The target is riboflavin synthase from Chlamydia trachomatis serovar D.

Target sequence: MFSGIIQEVARVDLIHHLRDSMEIGVFARKLIDVVPGSSFSVDGICLTLVKRQYELLFFDVTEETMAWTTIKDYTVGTMVNLERSVRLGDEIGGHFVSGHVCGIGTIIAIEKSYMFFKAPANLVPYILEKGFIAIDGISLTIARVKGDIFSVSLIPETRARTSLGYKQVGAHVNMEPDMMTKMQVDTIMRFHAEKEISK

Starting binder: PSLQEMQQENLDALDRMAEEVLREMVANGEDGEEELQAIRREFEDMKDETRRFFRRRMREAAAQ

Modelled complex:
């Protein structure tokens, strides 16, 4: 479980493609007291630390994870958001983030302090104004929604301290809807579906 | 399933998530009493929100 508050923007320094998986090495300067077996969010993707060699943190990536996330497109030099599985403090600056990426979205515009995204169709029902969403593991508040397009307000610090500062229009991002919103919307959908079947 | 059964499913899911988070915190050595209680309070608040959400839906269903 994660907070969506990024601890470090880290560089991918090693990628090793295997038959049905991938190994990545991520250069992390701030996360020095970590042990193998602990969970990390890498661009919002929950991965288990396999080993550490100096500042390099190594993760194994399954074929399923590659299929559903932006990690399949990583190259050496890719900058990623890193958060270790965290304790919640007295003040939560984000929301609960599971690290289960539910789809890939696209940056379609950047205007002043706003960033605009196109959501994949399966996530559209969960994207509600004033709700939360995790973008590349970053907890963000949704500003406006129109169809499959939504905006977030990004303060300059968020762009400076996360991988979003490295991305341009057309870039892909991992998306995870807010857990509470998803549960509520899924319940409404099931209730209406059951009512239609009963007619 | 009924709205009441769906409510219970959501409450049970939140309880399972709380247990997982608390277990992970203990495994990581983050098992201070204040920290654990803060997490329990967060999940109880989410359960209360869930109860309010379903209470509203039940009122709306009864009005139709």
């Amino acid at each position: 479980m994660f907070s969506g508050i990024i601890q470090e923007v880290a560089r991918v320094d090693l990628i090793h493609h295997l038959r049905d998986s991938m190994e990545i090495g991520v250069f992390a300067r701030k996360l020095i007291d970590v042990v193998p077996g602990s969970s990390f969010s890498v661009d919002g993707i929950c991965l288990t630390l396999v080993k550490r060699q100096y500042e390099l943190l190594f993760f194994d990536v399954t074929e399923e994870t590659m299929a559903w996330t932006t990690i399949k497109d990583y190259t050496v030099g890719t900058m990623v958001n890193l958060e270790r599985s965290v304790r919640l403090g007295d003040e939560i600056g984000g929301h609960f983030v599971s690290g289960h990426v539910c789809g890939i979205g696209t940056i379609i515009a950047i205007e002043k302090s706003y960033m605009f995204f196109k959501a994949p169709a399966n996530l559209v029902p969960y994207i509600l104004e004033k709700g939360f969403i995790a973008i590349d593991g970053i907890s963000l508040t949704i500003a406006r929604v129109k169809g499959d397009i939504f905006s977030v307000s990004l303060i300059p610090e968020t762009r400076a301290r996360t991988s979003l500062g490295y991305k341009q229009v057309g870039a892909h991002v991992n998306m995870e809807p807010d857990m509470m919103t998803k549960m509520q919307v899924d319940t409404i959908m099931r209730f209406h579906a059951e009512k239609e079947i009963s007619k | 399933p009924s709205l009441q059964e769906m409510q219970q499913e959501n409450l049970d899911a939140l309880d399972r998530m709380a247990e997982e988070v608390l277990r992970e915190m203990v495994a990581n050595g983050e098992d201070g009493e204040e920290e654990l209680q803060a997490i329990r309070r967060e999940f109880e608040d989410m359960k209360d929100e869930t109860r309010r959400f379903f209470r509203r839906r039940m009122r709306e269903a009864a009005a139709q």

All structures and binding outcomes here are computer predictions of the interface, not measurements.

## Step 1: Met46→Leu

Met46 sits in the binder's second helix. The starting design has no reliably predicted placement on the target, so its contacts are unknown. With leucine, the variant comes out behind in the prediction. It has no dependable placement either, leaving no contacts to explain the result. The start remains the parent, the design on which the next mutations are made.

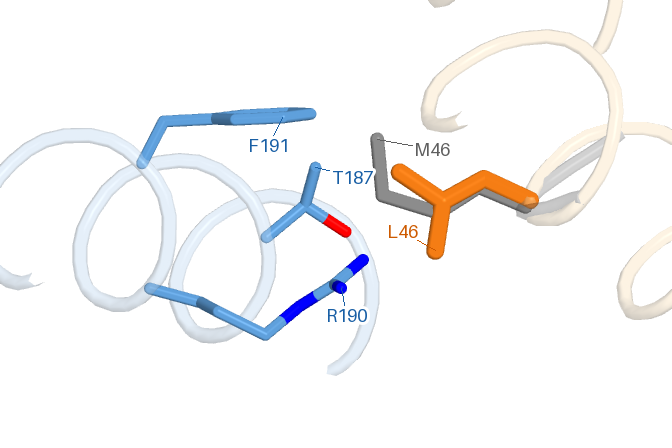
Met46→Leu near target Thr187, Arg190 and Phe191, with the old binder overlaid on the new pose (old side chain gray, new orange, target residues blue). The close-ups each come from a single predicted structure, whose polar contacts are dashed; only those that persist from model to model count as bonds in the text.

## Step 2: Met6→Gln/Glu24→Ser/Met46→Trp

Two mutations fall in helix 1 and one in helix 2, again at positions without known partners. The prediction puts this variant behind the parent. Its placement is still uncertain, and no single mutation can be blamed.

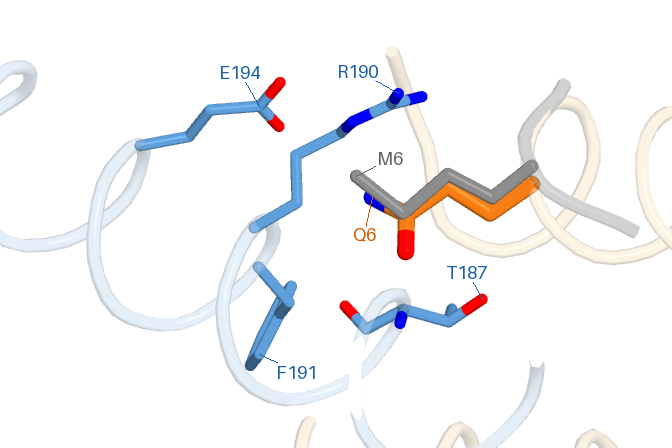
Met6→Gln with target Thr187, Arg190, Phe191 and Glu194.

## Step 3: Met25→Ala/Glu35→Gly/Glu42→Ile

Helix 1 loses a long side chain and helix 2 loses two negative charges, none with assignable contacts. This combination comes out ahead and becomes the parent.

The binder now has a credible placement: its Ile42 rests against target Met1, its Gly35 grazes target Leu88, and its Ala25 has no consistent partner. Isoleucine plausibly suits a nonpolar surface better than glutamate does, though the three effects cannot be separated.

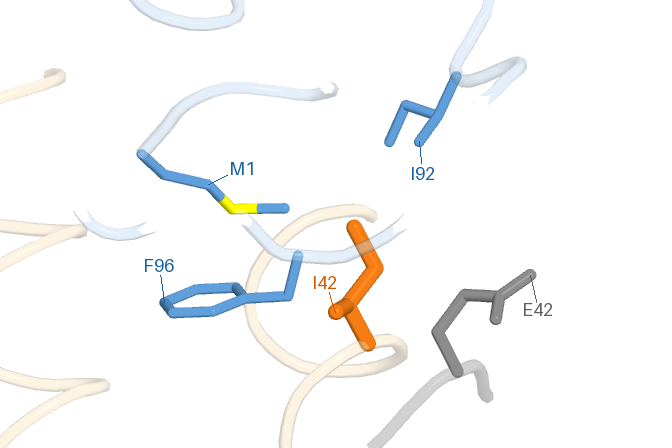
Glu42→Ile with target Met1, Ile92 and Phe96.

## Step 4: Val26→Ala/Gly32→Asn

Neither Val26 in helix 1 nor Gly32 in the binder's connecting loop touches the target consistently. The pair of mutations comes out ahead in the prediction and is carried forward. Asn32 now lies against target Leu88, while Ala26 still lacks a steady partner. The added loop contact may help, but neither mutation is tested alone.

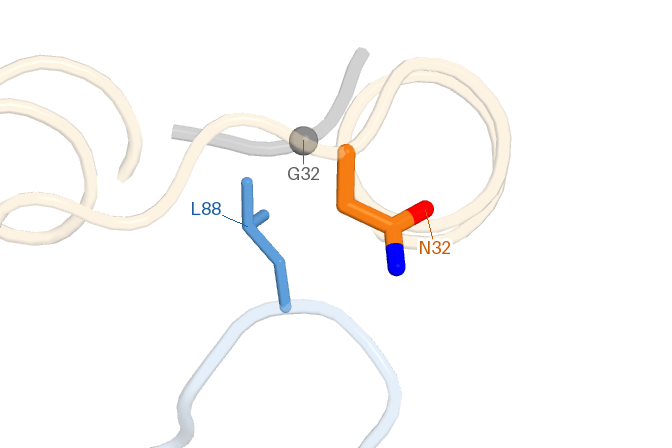
Gly32→Asn beside target Leu88.

## Step 5: Asn10→Tyr/Leu14→Ile/Phe53→Tyr

In helix 1, Asn10 and Leu14 both contact target Met183, and Asn10 hydrogen-bonds to target Thr187. Phe53, in helix 2, leans on target Gln184, Thr187 and Ile188. The variant falls far behind the parent and can no longer be placed reliably. All three positions face the same target helix, so added bulk or altered shape may spoil a close fit there.

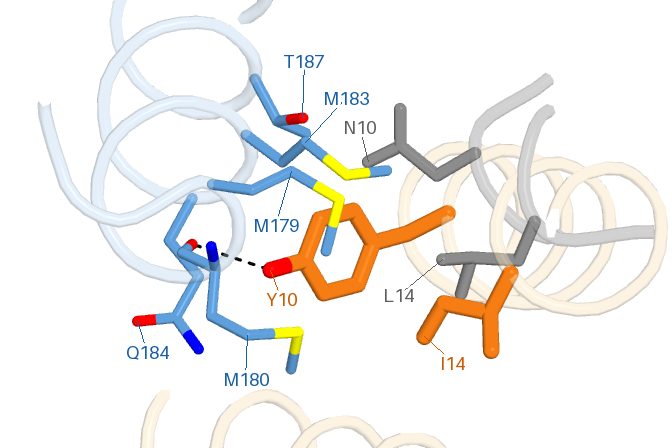
Asn10→Tyr/Leu14→Ile with target Met179, Met180, Met183, Gln184 and Thr187.

## Step 6: Gly35→Ile/Glu49→Asn

Both positions lie in helix 2. Gly35 brushes target Leu88 and Gly89, while Glu49 contacts target Met180 and hydrogen-bonds to target Gln184. In the prediction, the pair lands far behind.

Ile35 only grazes target Val86, and Asn49 hardly reaches the glutamate's former partners. Helix 1 gains some contacts, but binder Asn10 loses its bond to target Thr187, and binder Leu14 leaves target Met183. This suggests that the whole binder shifts, through either mutation or both.

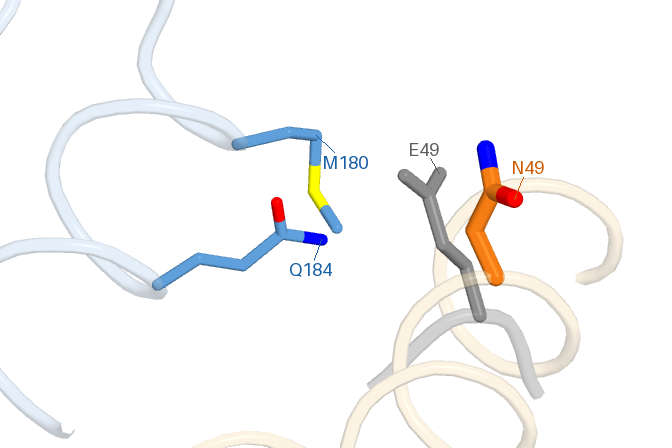
Glu49→Asn with target Met180 and Gln184.

## Step 7: Glu30→Pro

Glu30, in the binder's loop, makes only glancing contact with target Leu88. Proline comes out ahead and joins the parent.

Its own contact stays marginal. Elsewhere, binder Leu14, Val21 and Ala25 gain packing against target Met180, Phe96 and Val86, respectively, while some contacts disappear, including the bond from binder Glu49 to target Gln184. Proline restricts the backbone, so it may act by shaping the loop and adjusting how the helices sit.

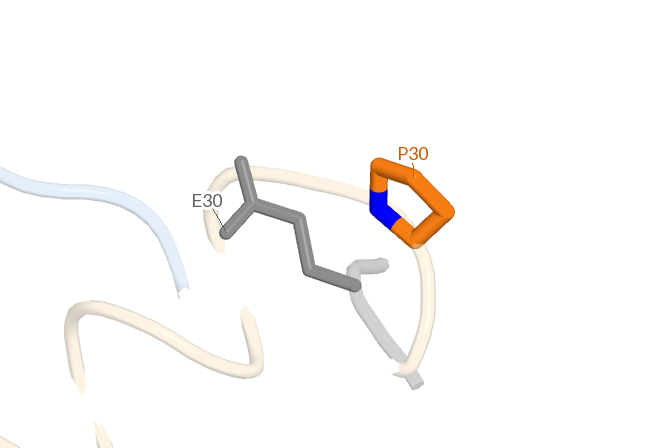
Glu30→Pro, with the old binder overlaid on the new pose and no target residue near enough to draw.

## Step 8: Glu9→Trp

Glu9, in helix 1, forms a salt bridge with target Arg190. Tryptophan finishes about level with the parent and is not kept. Its ring lies against the same arginine, with contacts gained and lost elsewhere. Packing may roughly compensate for the lost charge pair.

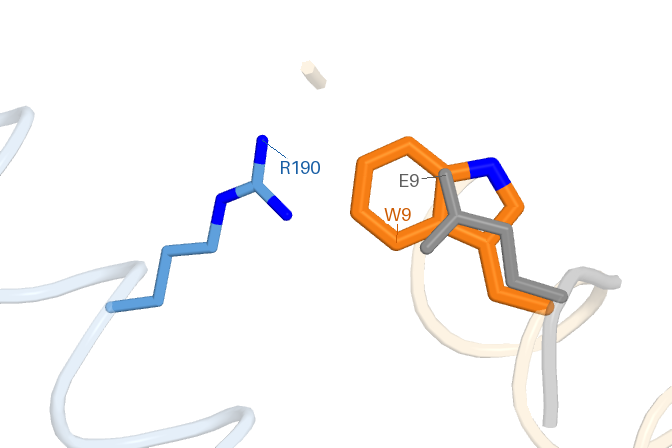
Glu9→Trp beside target Arg190.

## Step 9: Ala25→Glu

Ala25, in helix 1, nestles against the target loop at Val86, Arg87 and Leu88. Glutamate comes out far behind in the prediction.

It still contacts target Arg87 and adds a hydrogen bond to the backbone of target Leu88, but packing against the two nonpolar side chains is lost. Binder Val21 also leaves target Phe96. A long, charged residue probably fits this snug site poorly, even with a new hydrogen bond.

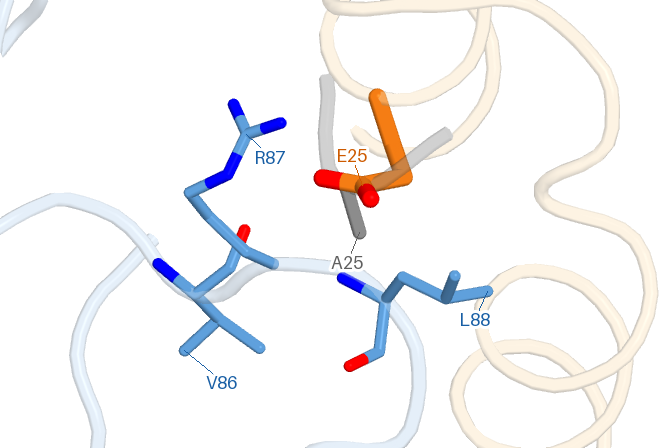
Ala25→Glu with target Val86, Arg87 and Leu88.

## Step 10: Phe54→Tyr

Phe54, in helix 2, rests on target Thr187. The prediction is essentially unchanged, so the parent keeps phenylalanine. Tyrosine preserves the packing and hydrogen-bonds to that threonine, but binder Asn10 loses its own bond to it, among other shifts. The gains and losses may simply cancel.

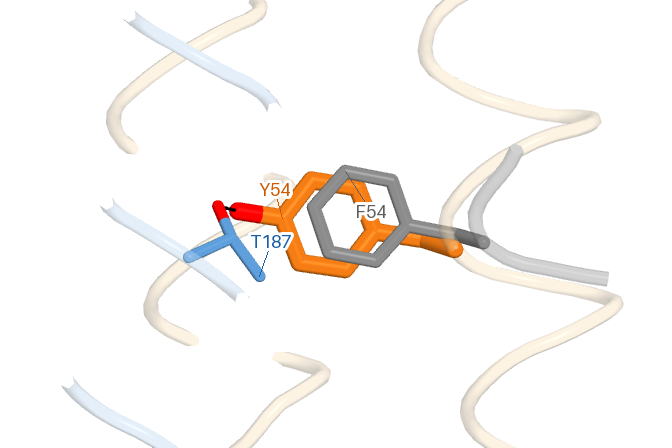
Phe54→Tyr beside target Thr187.

## Step 11: Leu36→Ala

Leu36, in helix 2, just skims target Leu88. Alanine moves the design ahead in the prediction, making this the new parent.

The local contact remains slight. Farther along the helix, binder Thr50 gains a hydrogen bond to target Gln184, and binder Phe54 and Arg57 reach target Ile188, although some packing on target Met179 and Met180 is lost. Removing bulk near the loop may let helix 2 settle more favorably.

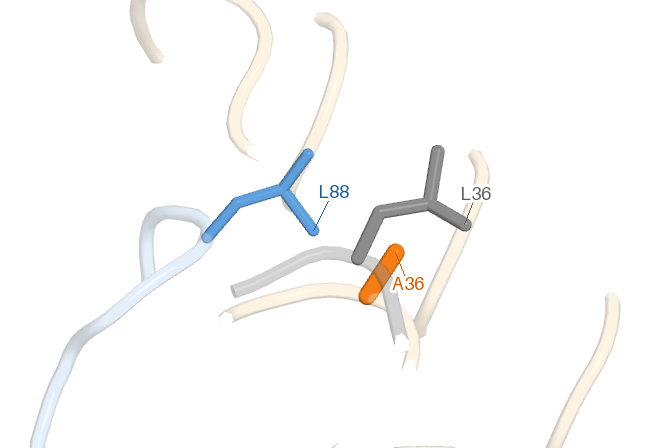
Leu36→Ala beside target Leu88.

## Step 12: Met6→Leu

Met6, in helix 1, spans target Thr187, Arg190 and Phe191. The variant roughly ties with the parent, and methionine stays. Leucine no longer packs against the arginine but keeps the other two partners, suggesting that either nonpolar side chain can serve here.

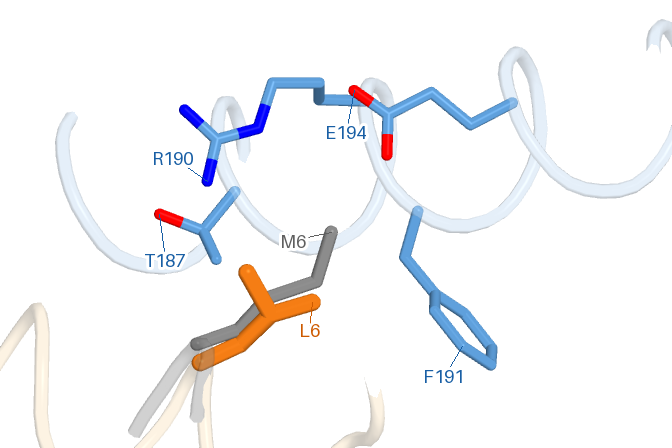
Met6→Leu with target Thr187, Arg190, Phe191 and Glu194.

## Step 13: Pro1→Asn/Ala25→Phe/Asn28→Gln

The binder's terminal Pro1 lightly touches target Phe191 and Glu194. In helix 1, Ala25 sits against target Val86, Arg87 and Leu88. Asn28 hydrogen-bonds to the backbone of target Val86 and, through its own backbone, to target Arg87. Together, the mutations come out far behind.

Phe25 keeps the alanine's partners, but Gln28 loses the hydrogen bonds and Asn1 has no stable contact. Larger residues at 25 and 28 may disturb the fit against the target loop, though their separate roles are unresolved.

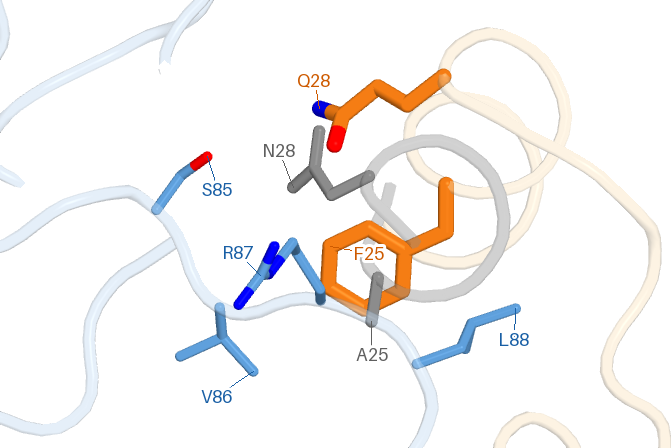
Ala25→Phe/Asn28→Gln with target Ser85, Val86, Arg87 and Leu88.

## Step 14: Asn28→Trp/Met46→Val

The parent's Asn28 bonds to target Val86 and Arg87, while its Met46 contacts target Met180. The prediction leaves this variant far behind.

Trp28 reaches target Val35, Gly37 and Ser38 and keeps its backbone bond, but the bond to target Val86 is gone. Val46 retains its partner, while binder Glu49, Thr50 and Phe54 each lose a contact with the target helix. The new packing apparently cannot offset these losses, and either mutation could be responsible.

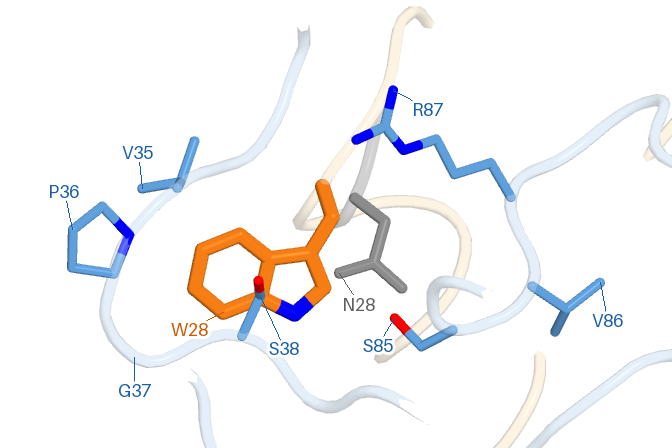
Asn28→Trp with target Val35 through Ser38 and Ser85 through Arg87.

## What the predictions favor

The best design is the parent from step 11, carrying Met25→Ala/Val26→Ala/Glu30→Pro/Gly32→Asn/Glu35→Gly/Leu36→Ala/Glu42→Ile. It comes out far ahead of the start, with a confidently predicted interface.

Final binder: PSLQEMQQENLDALDRMAEEVLREAAANGPDNEEGAQAIRRIFEDMKDETRRFFRRRMREAAAQ

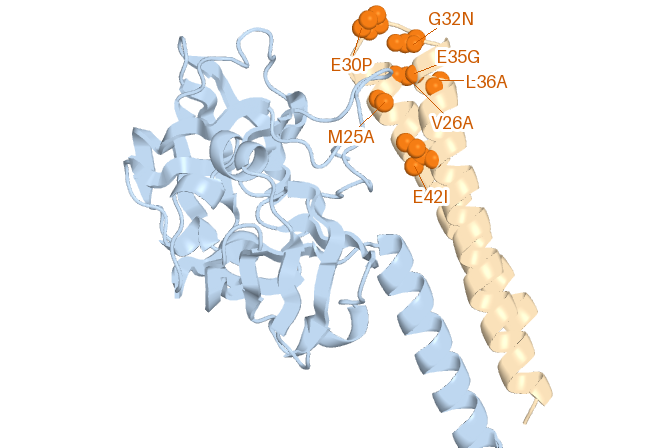
The final complex, with the target pale blue, the binder pale orange and side chains that differ from the start as orange spheres.

The predictions favor a binder that covers two target regions. Along the target helix from Met179 to Phe191, the binder presents nonpolar side chains at 3, 6, 13, 14, 17 and 46, and aromatic rings at 53 and 54. Binder Asn10 and Thr50 add hydrogen bonds, and binder Glu9 pairs with target Arg190. Leucine at 6, tryptophan at 9 and tyrosine at 54 are each tolerated without clear gain.

On the target loops, binder Val21, Ile39, Ile42 and Phe43 cover the nonpolar patch of target Met1, Ile92 and Phe96. Against target Val86 to Leu88, the favored binder has a small alanine at 25 and a hydrogen-bonding asparagine at 28, supported by proline at 30 and alanine at 36.

The predictions argue against glutamate at binder position 25. Less directly, because the mutations come in groups, they also disfavor enlarging positions 10, 25, 28 or 35, or shortening 49.